Student: The target is a bacterial glutathione S-transferase: MKLYWCEQTRAFRIVWMLEELGEPYERIRVGIRDGENRDDPDFRAASPMGKVPAISDGSTRLWDSGAICLYLADKYPKDGLGVPIDDPRRGEFLQWLMFTNSVIEPAMVERFMNLEPKPSSYGHGSFDSMIAVLERGVAGGPWIMGERFTAADVLIGSSVHVMDLFGILPDSPLLKDYVERCRDRPALQKALVLDRPA

The starting nanobody is: QVQLVEYGGGSVQAGGYLRLSCVASGSRIGFNFMGWYRQAPGKERELVASILNNGSTYYADSVKGRFTISRDNAKNTVYLQMNSLKPEDTAVYYCAALYLADDWTFYWGQGTQVTVSS

Predicted starting complex, target first:
Amino acid sequence: MKLYWCEQTRAFRIVWMLEELGEPYERIRVGIRDGENRDDPDFRAASPMGKVPAISDGSTRLWDSGAICLYLADKYPKDGLGVPIDDPRRGEFLQWLMFTNSVIEPAMVERFMNLEPKPSSYGHGSFDSMIAVLERGVAGGPWIMGERFTAADVLIGSSVHVMDLFGILPDSPLLKDYVERCRDRPALQKALVLDRPA
Amino acid sequence: QVQLVEYGGGSVQAGGYLRLSCVASGSRIGFNFMGWYRQAPGKERELVASILNNGSTYYADSVKGRFTISRDNAKNTVYLQMNSLKPEDTAVYYCAALYLADDWTFYWGQGTQVTVSS
């Protein structure tokens, strides 16, 4: 399996996912800033928008970090990062997987662009409502789904890590404790080392 | 092409002060985030202070009350006033900026050494 990635991008989420799984993969650098491999036909086939992350897995080509995490969790069920289709908690798992790209990412744009909150107009609600939902989600801890770490924590945990990295994570004991639990994981530590600039 | 250049690093005695500046070139205006990170030998790079386009600031607990970040958007420049310096503040200090319109591009400077002698 090939992962198309670039250092210092949100593609580090998929590096973390693959390190948590412990499955073999090859990283192919796509230079978002320097243009390296951006025109590679195999990359363009996997990423029509020309963005990272994207994967190539045999004949399967896939982009979007949420979709990739779900695909990998379902492909390697014995590695324990997914919730089976017939599990009564499958719907809860899916909602947390989608929350990153449908709510957290737009809410971060609202904060960084200094947009006036318009929660009835924005599909994501607001930055503050996103934080309140995350706090409720981790309150039953240690992980978003409860006792077991899943792909939902890879997506949510990486997002809380980024918010903390940029100094926009509110002073929430729940979220501060959660991000430190994520940072204690060897797989995230390795992903962050691999994410360093060359 | 965007480049960040840090100025004002150097050596100072404990209790002293330094003022860092970081000038962004390459025609971008209004970075959504500008900040200072530092990396001591054998440690991870850590956020020291940041400032958003709306003036909102963040400070790491280790520097609160001693360091002040500010920005001049007309000059694409961010400043870090470092007072009451301690030997623990010794590190390479990096300027960083985020511009969302360039696909969430995060820009780094080359770093400037700050050394605080006891």
């Amino acid at each position: 399996m090939k992962l198309y990635w670039c250092e210092q991008t949100r593609a580090f989420r998929i590096v973390w996912m693959l390190e948590e799984l412990g499955e073999p993969y090859e990283r192919i650098r796509v230079g978002i800033r320097d243009g390296e491999n951006r025109d590679d036909p195999d990359f363009r086939a996997a990423s029509p928008m020309g963005k990272v992350p994207a994967i190539s897995d045999g004949s399967t080509r896939l982009w979007d970090s949420g979709a990739i995490c779900l695909y990998l969790a379902d492909k390697y069920p014995k590695d324990g990062l997914g919730v089976p289709i017939d599990d009564p908690r499958r719907g809860e798992f899916l909602q947390w997987l989608m929350f990153t790209n449908s709510v957290i990412e737009p809410a971060m744009v609202e904060r960084f662009m200094n947009l006036e909150p318009k929660p009835s107009s924005y599909g994501h609600g607001s930055f503050d409502s996103m934080i309140a939902v995350l706090e409720r989600g981790v309150a039953g801890g240690p992980w978003i789904m409860g006792e077991r770490f899943t792909a939902a924590d890879v997506l949510i945990g990486s997002s809380v890590h980024v918010m903390d990295l940029f100094g926009i994570l509110p002073d929430s004991p729940l979220l501060k404790d959660y991000v430190e639990r994520c940072r204690d994981r060897p797989a995230l530590q390795k992903a962050l080392v691999l994410d360093r600039p060359a | 092409q965007v480049q960040l250049v840090e100025y004002g690093g150097g050596s100072v005695q404990a209790g002293g002060y330094l003022r860092l500046s970081c000038v962004a070139s390459g025609s971008r205006i209004g970075f959504n985030f500008m900040g200072w990170y530092r990396q001591a030998p054998g440690k991870e790079r850590e956020l020291v202070a940041s400032i958003l386009n709306n003036g909102s600031t963040y400070y790491a607990d280790s520097v609160k009350g001693r360091f002040t970040i500010s920005r001049d958007n007309a000059k694409n420049t961010v400043y870090l006033q470092m007072n009451s310096l301690k030997p623990e503040d010794t590190a390479v200090y990096y300027c960083a900026a985020l511009y969302l319109a360039d696909d969430w591009t995060f820009y780094w400077g080359q770093g400037t050494q700050v050394t605080v002698s006891s």

How does it sit, numbering each chain sequentially?

Tutor: All structures and binding changes here are computed predictions, not observations. The binder's F33, L52, L98, L100 and W104 gather around target F112, while its F33, L47, L98 and F106 meet target F166. Both target rings belong to helices. Binder D103 forms a salt bridge with target K51.

Student: What does L to Q at position 52 of the binder do?

Tutor: Predicted affinity falls. The CDR2 leucine rests against target F112, and losing that nonpolar contact may matter, but the mutant cannot be placed reliably. The starting design remains the template, the best so far, on which mutations are made.

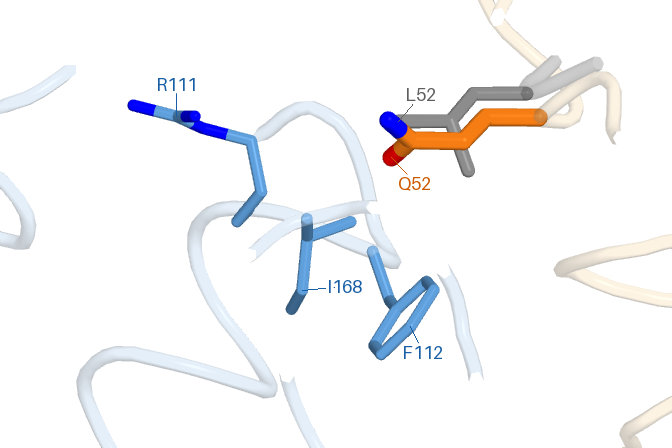
L to Q at position 52, with the old side chain gray, the new orange, and target R111, F112 and I168 blue. The close-ups each come from a single predicted structure, whose polar contacts are dashed; the text counts only contacts that most of the models share.

Student: And L to N at position 52?

Tutor: That is predicted to be neutral. Asparagine leaves target F112 for target M113 and hydrogen-bonds to its backbone, which may compensate. The template keeps leucine.

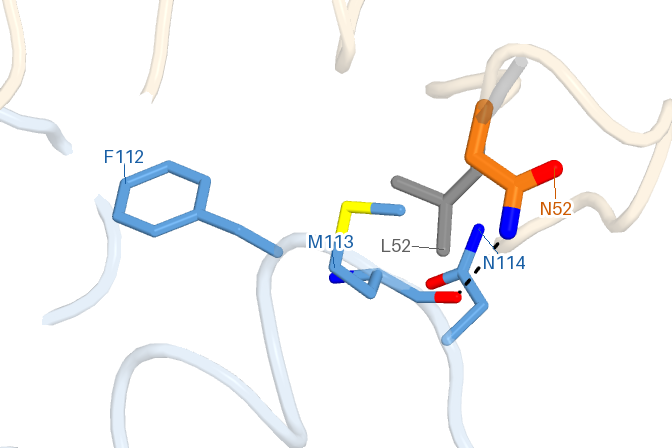
L to N at position 52, the old binder overlaid on the new pose, with target F112, M113 and N114.

Student: What about F to I at position 106?

Tutor: Predicted affinity rises, and this mutant becomes the template. Either CDR3 side chain lies against target F166, so the contacts don't explain the gain. The smaller, branched isoleucine may simply fit better.

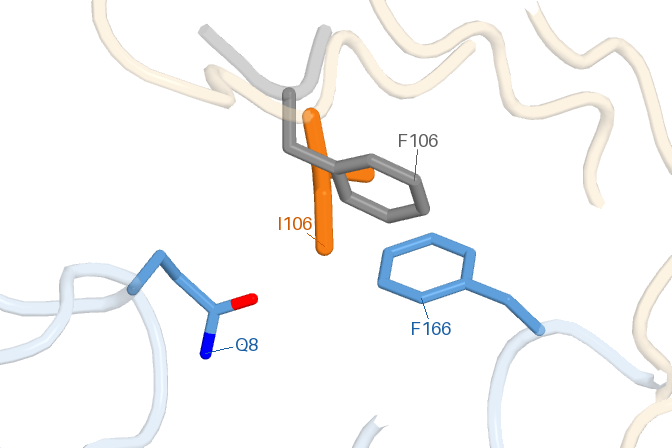
F to I at position 106, with target Q8 and F166.

Student: Y to H at position 58, with L to V at position 100?

Tutor: The pair is predicted to stabilize the complex and is kept. In CDR2, histidine retains tyrosine's contact with target G167 and adds a hydrogen bond to its backbone. In CDR3, leucine reaches target V109, F112 and M113, the shorter valine only M113. The new bond may help, but neither mutation is tested alone.

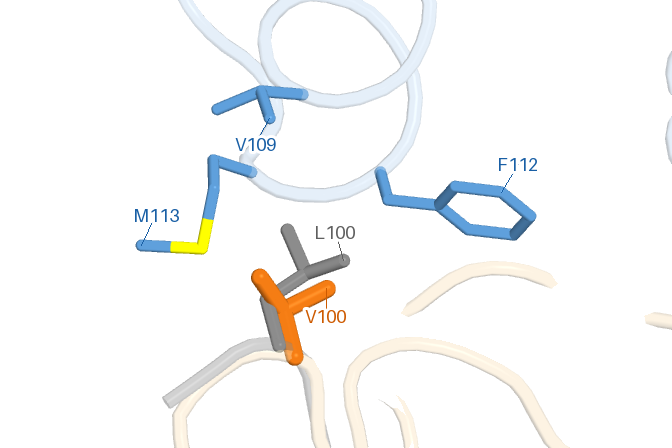
L to V at position 100, with target V109, F112 and M113.

Student: How does L to Q at position 52 fare on this template?

Tutor: It is predicted to be deleterious, so leucine stays. Glutamine gives up target F112 and only grazes target R111, N114 and I168. Since asparagine is tolerated, the likely problem is packing lost without a compensating bond, more than polarity itself.

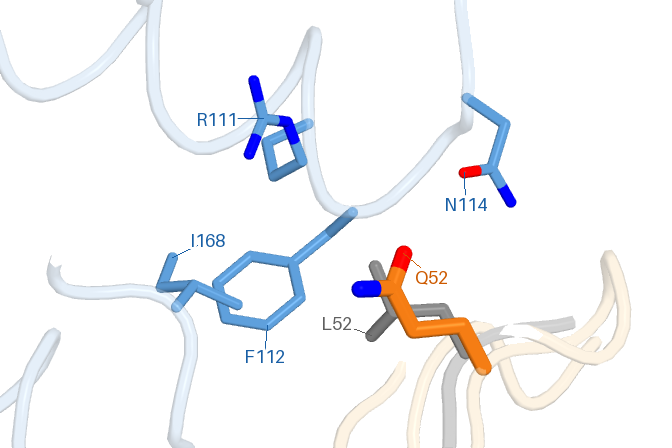
L to Q at position 52, with target R111, F112, N114 and I168.

Student: N to D at position 32, plus F to A at position 33?

Tutor: Predicted affinity rises, and both CDR1 mutations join the template. Aspartate still touches target F112 but lacks asparagine's hydrogen bond to its backbone. Alanine still meets target F112 and F166. Binder S50 gains a hydrogen bond to target F166's backbone, and binder A101's backbone bonds to target K51, though binder H58 loses its bond. Removing the ring perhaps lets the surfaces settle differently.

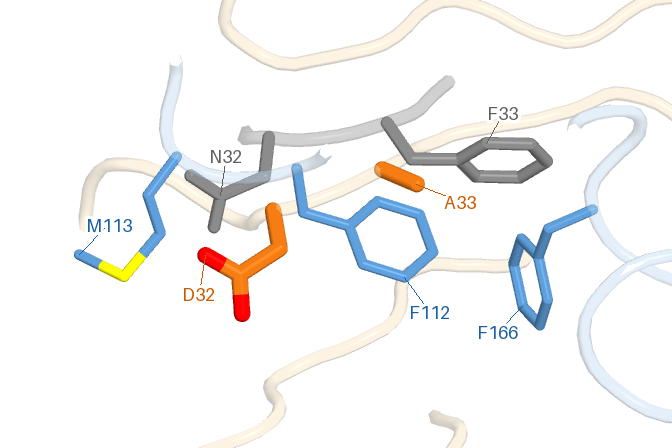
F to A at position 33 and N to D at position 32, with target F112, M113 and F166.

Student: T to A at position 105?

Tutor: This is predicted to be beneficial and carries forward. The CDR3 threonine presses on target T9 and R33, which alanine merely brushes. Binder V100 gains contact with target V109, so less bulk may let the loop seat better.

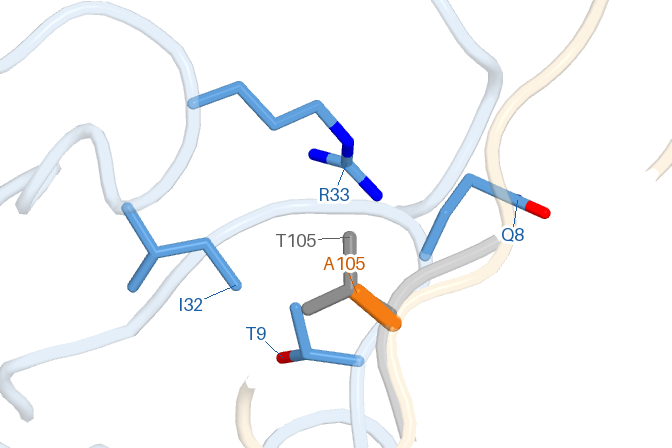
T to A at position 105, with target Q8, T9, I32 and R33.

Student: Take L to Y at position 52, A to V at position 105 and Y to W at position 107.

Tutor: Predicted affinity falls sharply, and the template stands. In it, binder L52 nestles against target R111, F112 and I168, while binder A105 and Y107 lie by target R33. Every replacement is larger, so crowding is plausible, but there is no dependable mutant structure to confirm it.

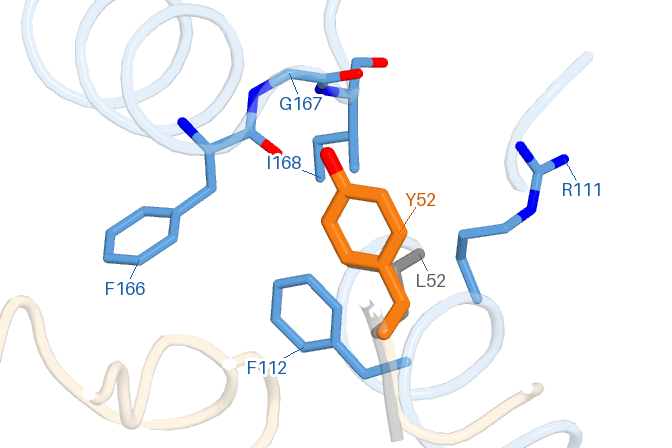
L to Y at position 52, overlaid on the template's pose, with target R111, F112, F166, G167 and I168.

Student: A to S at position 33, with V to A at position 100?

Tutor: They are predicted to destabilize the complex greatly and are dropped. Position 33 shifts from target F166 to F112, and position 100 loses its packing against target V109 and F112. Adding a hydroxyl and trimming carbon probably leaves this hydrophobic patch poorly covered, though either mutation could dominate.

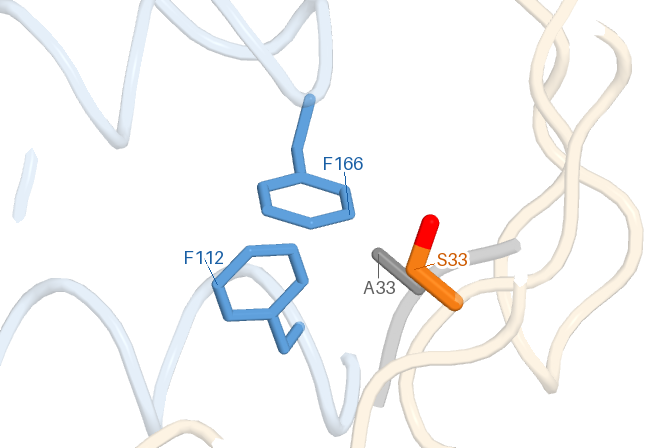
A to S at position 33, with target F112 and F166.

Student: G to V at position 30, N to I at position 53 and A to E at position 101?

Tutor: Predicted affinity holds about level, so the template is unchanged. Position 30 has no lasting contact either way, and position 53 touches target M113 with either side chain. Glutamate loses alanine's backbone hydrogen bond to target K51, without evident net cost.

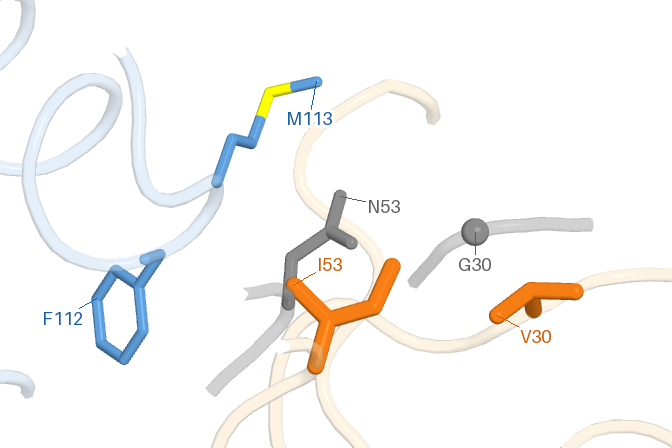
N to I at position 53 and G to V at position 30, with target F112 and M113.

Student: D to G at position 32, and D to N at position 103?

Tutor: This mutant is predicted to be strongly deleterious and is discarded. Glycine nearly loses touch with target F112. In CDR3, asparagine keeps the hydrogen bonds to the backbones of target R10 and V52 but, being uncharged, loses the salt bridges to target R10 and K51. Charge is a likely cause, although glycine may also loosen CDR1.

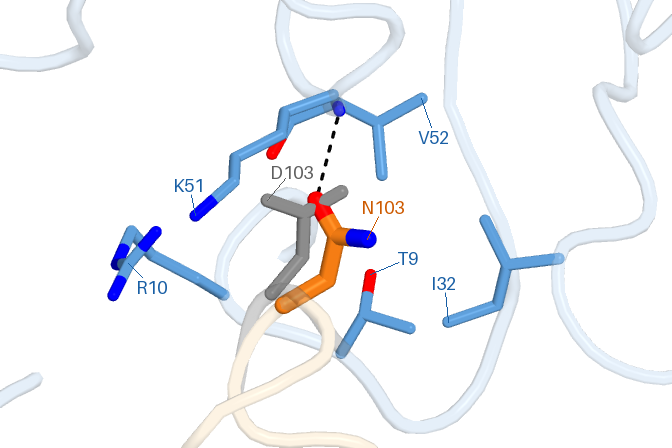
D to N at position 103, with target T9, R10, I32, K51 and V52.

Student: A to R at position 101?

Tutor: Predicted affinity falls, so alanine stays. The backbone hydrogen bond to target K51 disappears, as do binder N54's bonds to target R111 and F112. The neutral glutamate-bearing mutant loses those too, so positive charge near target K51 may be the difference.

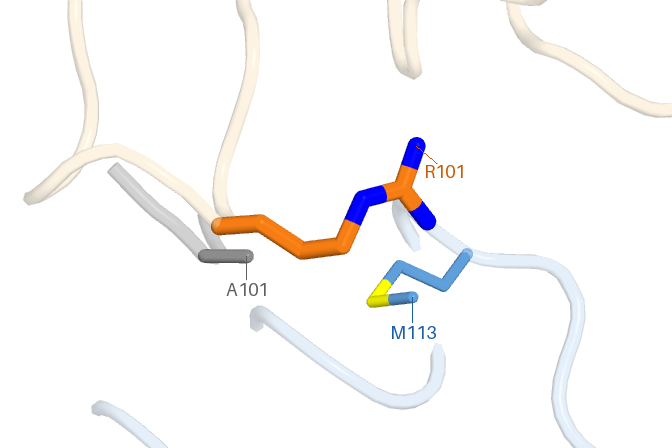
A to R at position 101, with target M113.

Student: S to V at position 50, alongside D to I at position 102?

Tutor: Predicted affinity falls steeply, and neither is kept. In CDR2, valine touches target F166 but lacks serine's hydroxyl for bonding to its backbone. Position 102 only skims the target before and after. That points tentatively to the lost hydrogen bond, though bonds elsewhere change too.

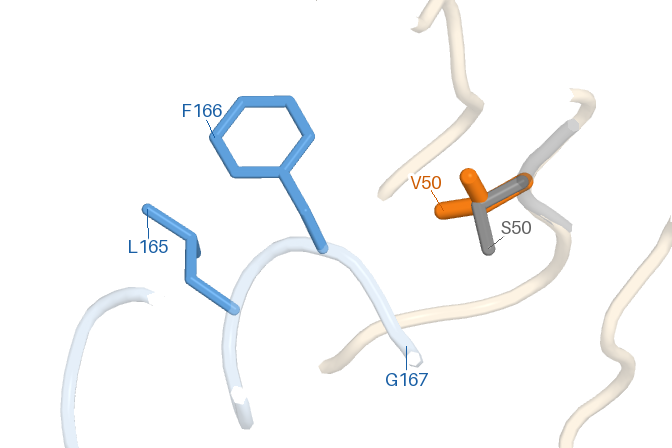
S to V at position 50, with target L165, F166 and G167.

Student: M to N at position 34, N to G at position 54 and A to E at position 101?

Tutor: Together they are predicted to stabilize the complex, giving a new template. Position 34 goes from no steady contact to grazing target F166. Glycine keeps the backbone hydrogen bond with target F112 while shedding asparagine's contacts with target R111 and N114, and binder N53 now bonds to that same backbone. Glutamate trades the bond to target K51 for a salt bridge with target R33. Glycine's flexibility and the charge pairing may both help, but no mutation is isolated.

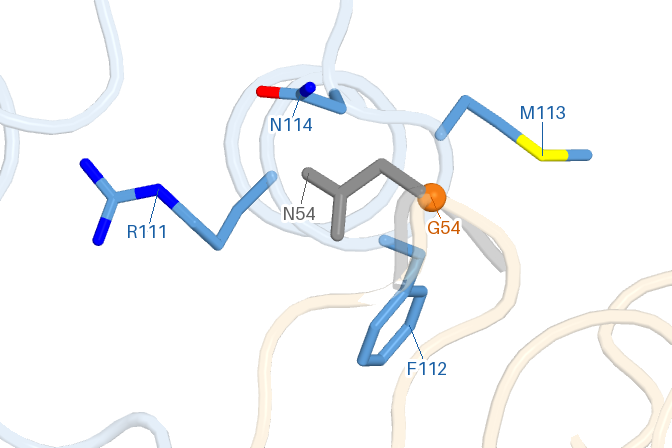
N to G at position 54, with target R111, F112, M113 and N114.

Student: W to Q at position 104?

Tutor: It is predicted to be deleterious, and tryptophan remains. The broad CDR3 ring spans target R10, E105, M108, V109 and F112. Glutamine touches target R10 and hydrogen-bonds to target E105, apparently too little to replace that packing.

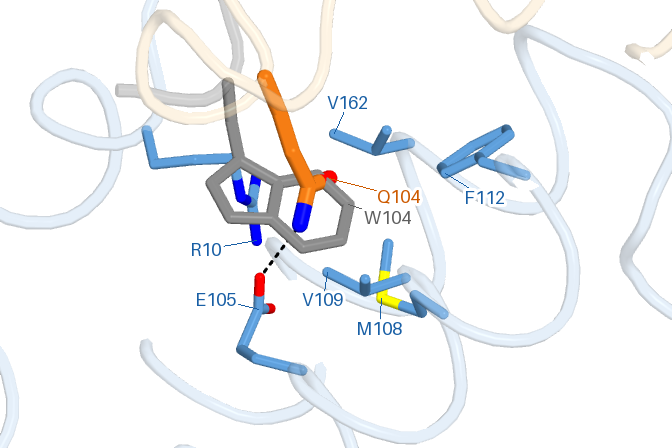
W to Q at position 104, with target R10, E105, M108, V109, F112 and V162.

Student: G to R at position 26?

Tutor: The mutation is predicted to be neutral and is not adopted. Neither residue at this CDR1 position engages the target steadily, which probably explains it.

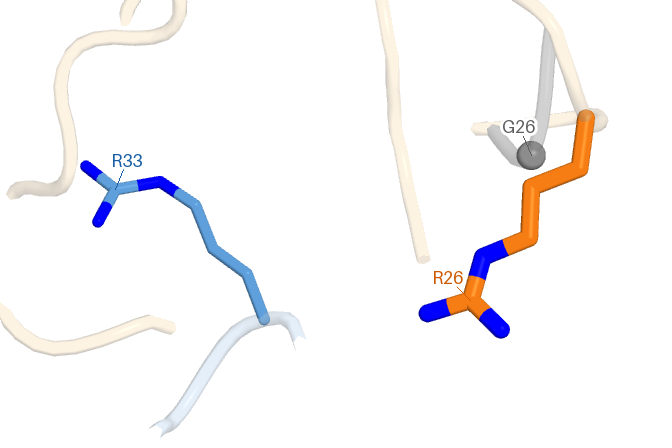
G to R at position 26, with target R33.

Student: Which design is best overall?

Tutor: The template carrying D32, A33, N34, G54, H58, V100, E101, A105 and I106, whose predicted affinity is far above the starting design's: QVQLVEYGGGSVQAGGYLRLSCVASGSRIGFDANGWYRQAPGKERELVASILNGGSTHYADSVKGRFTISRDNAKNTVYLQMNSLKPEDTAVYYCAALYVEDDWAIYWGQGTQVTVSS

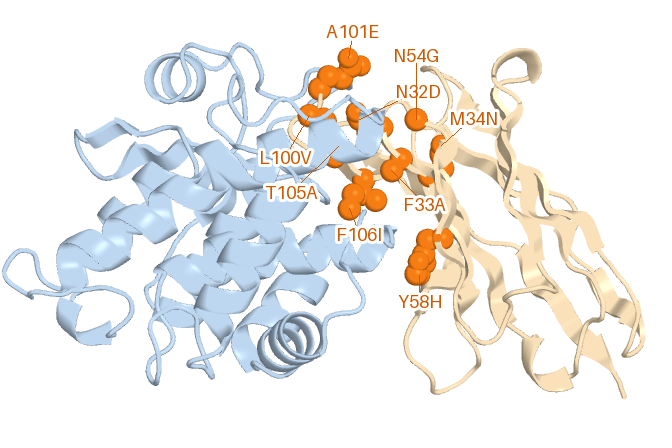
The final complex, target pale blue and binder pale orange, with mutated side chains as orange spheres.

Student: So what does this target want from a binder?

Tutor: The predictions favor well-fitted nonpolar cover for target F112 and F166: a large aromatic at binder position 104, leucines at 52 and 98, valine at 100 and isoleucine at 106, with small alanines at 33 and 105. Around that core, they favor aspartate at 103 facing target R10 and K51, acidic side chains near target R33, and hydrogen bonds to the target backbone from binder Y37, S50 and the main chain at 53 and 54.

They disfavor glutamine at binder positions 52 or 104 and arginine at 101. Less certainly, because the mutations come in groups, they argue against removing the charge at 103 or the hydroxyl at 50, weakening the nonpolar cover at 33 and 100, or enlarging 52, 105 and 107 together.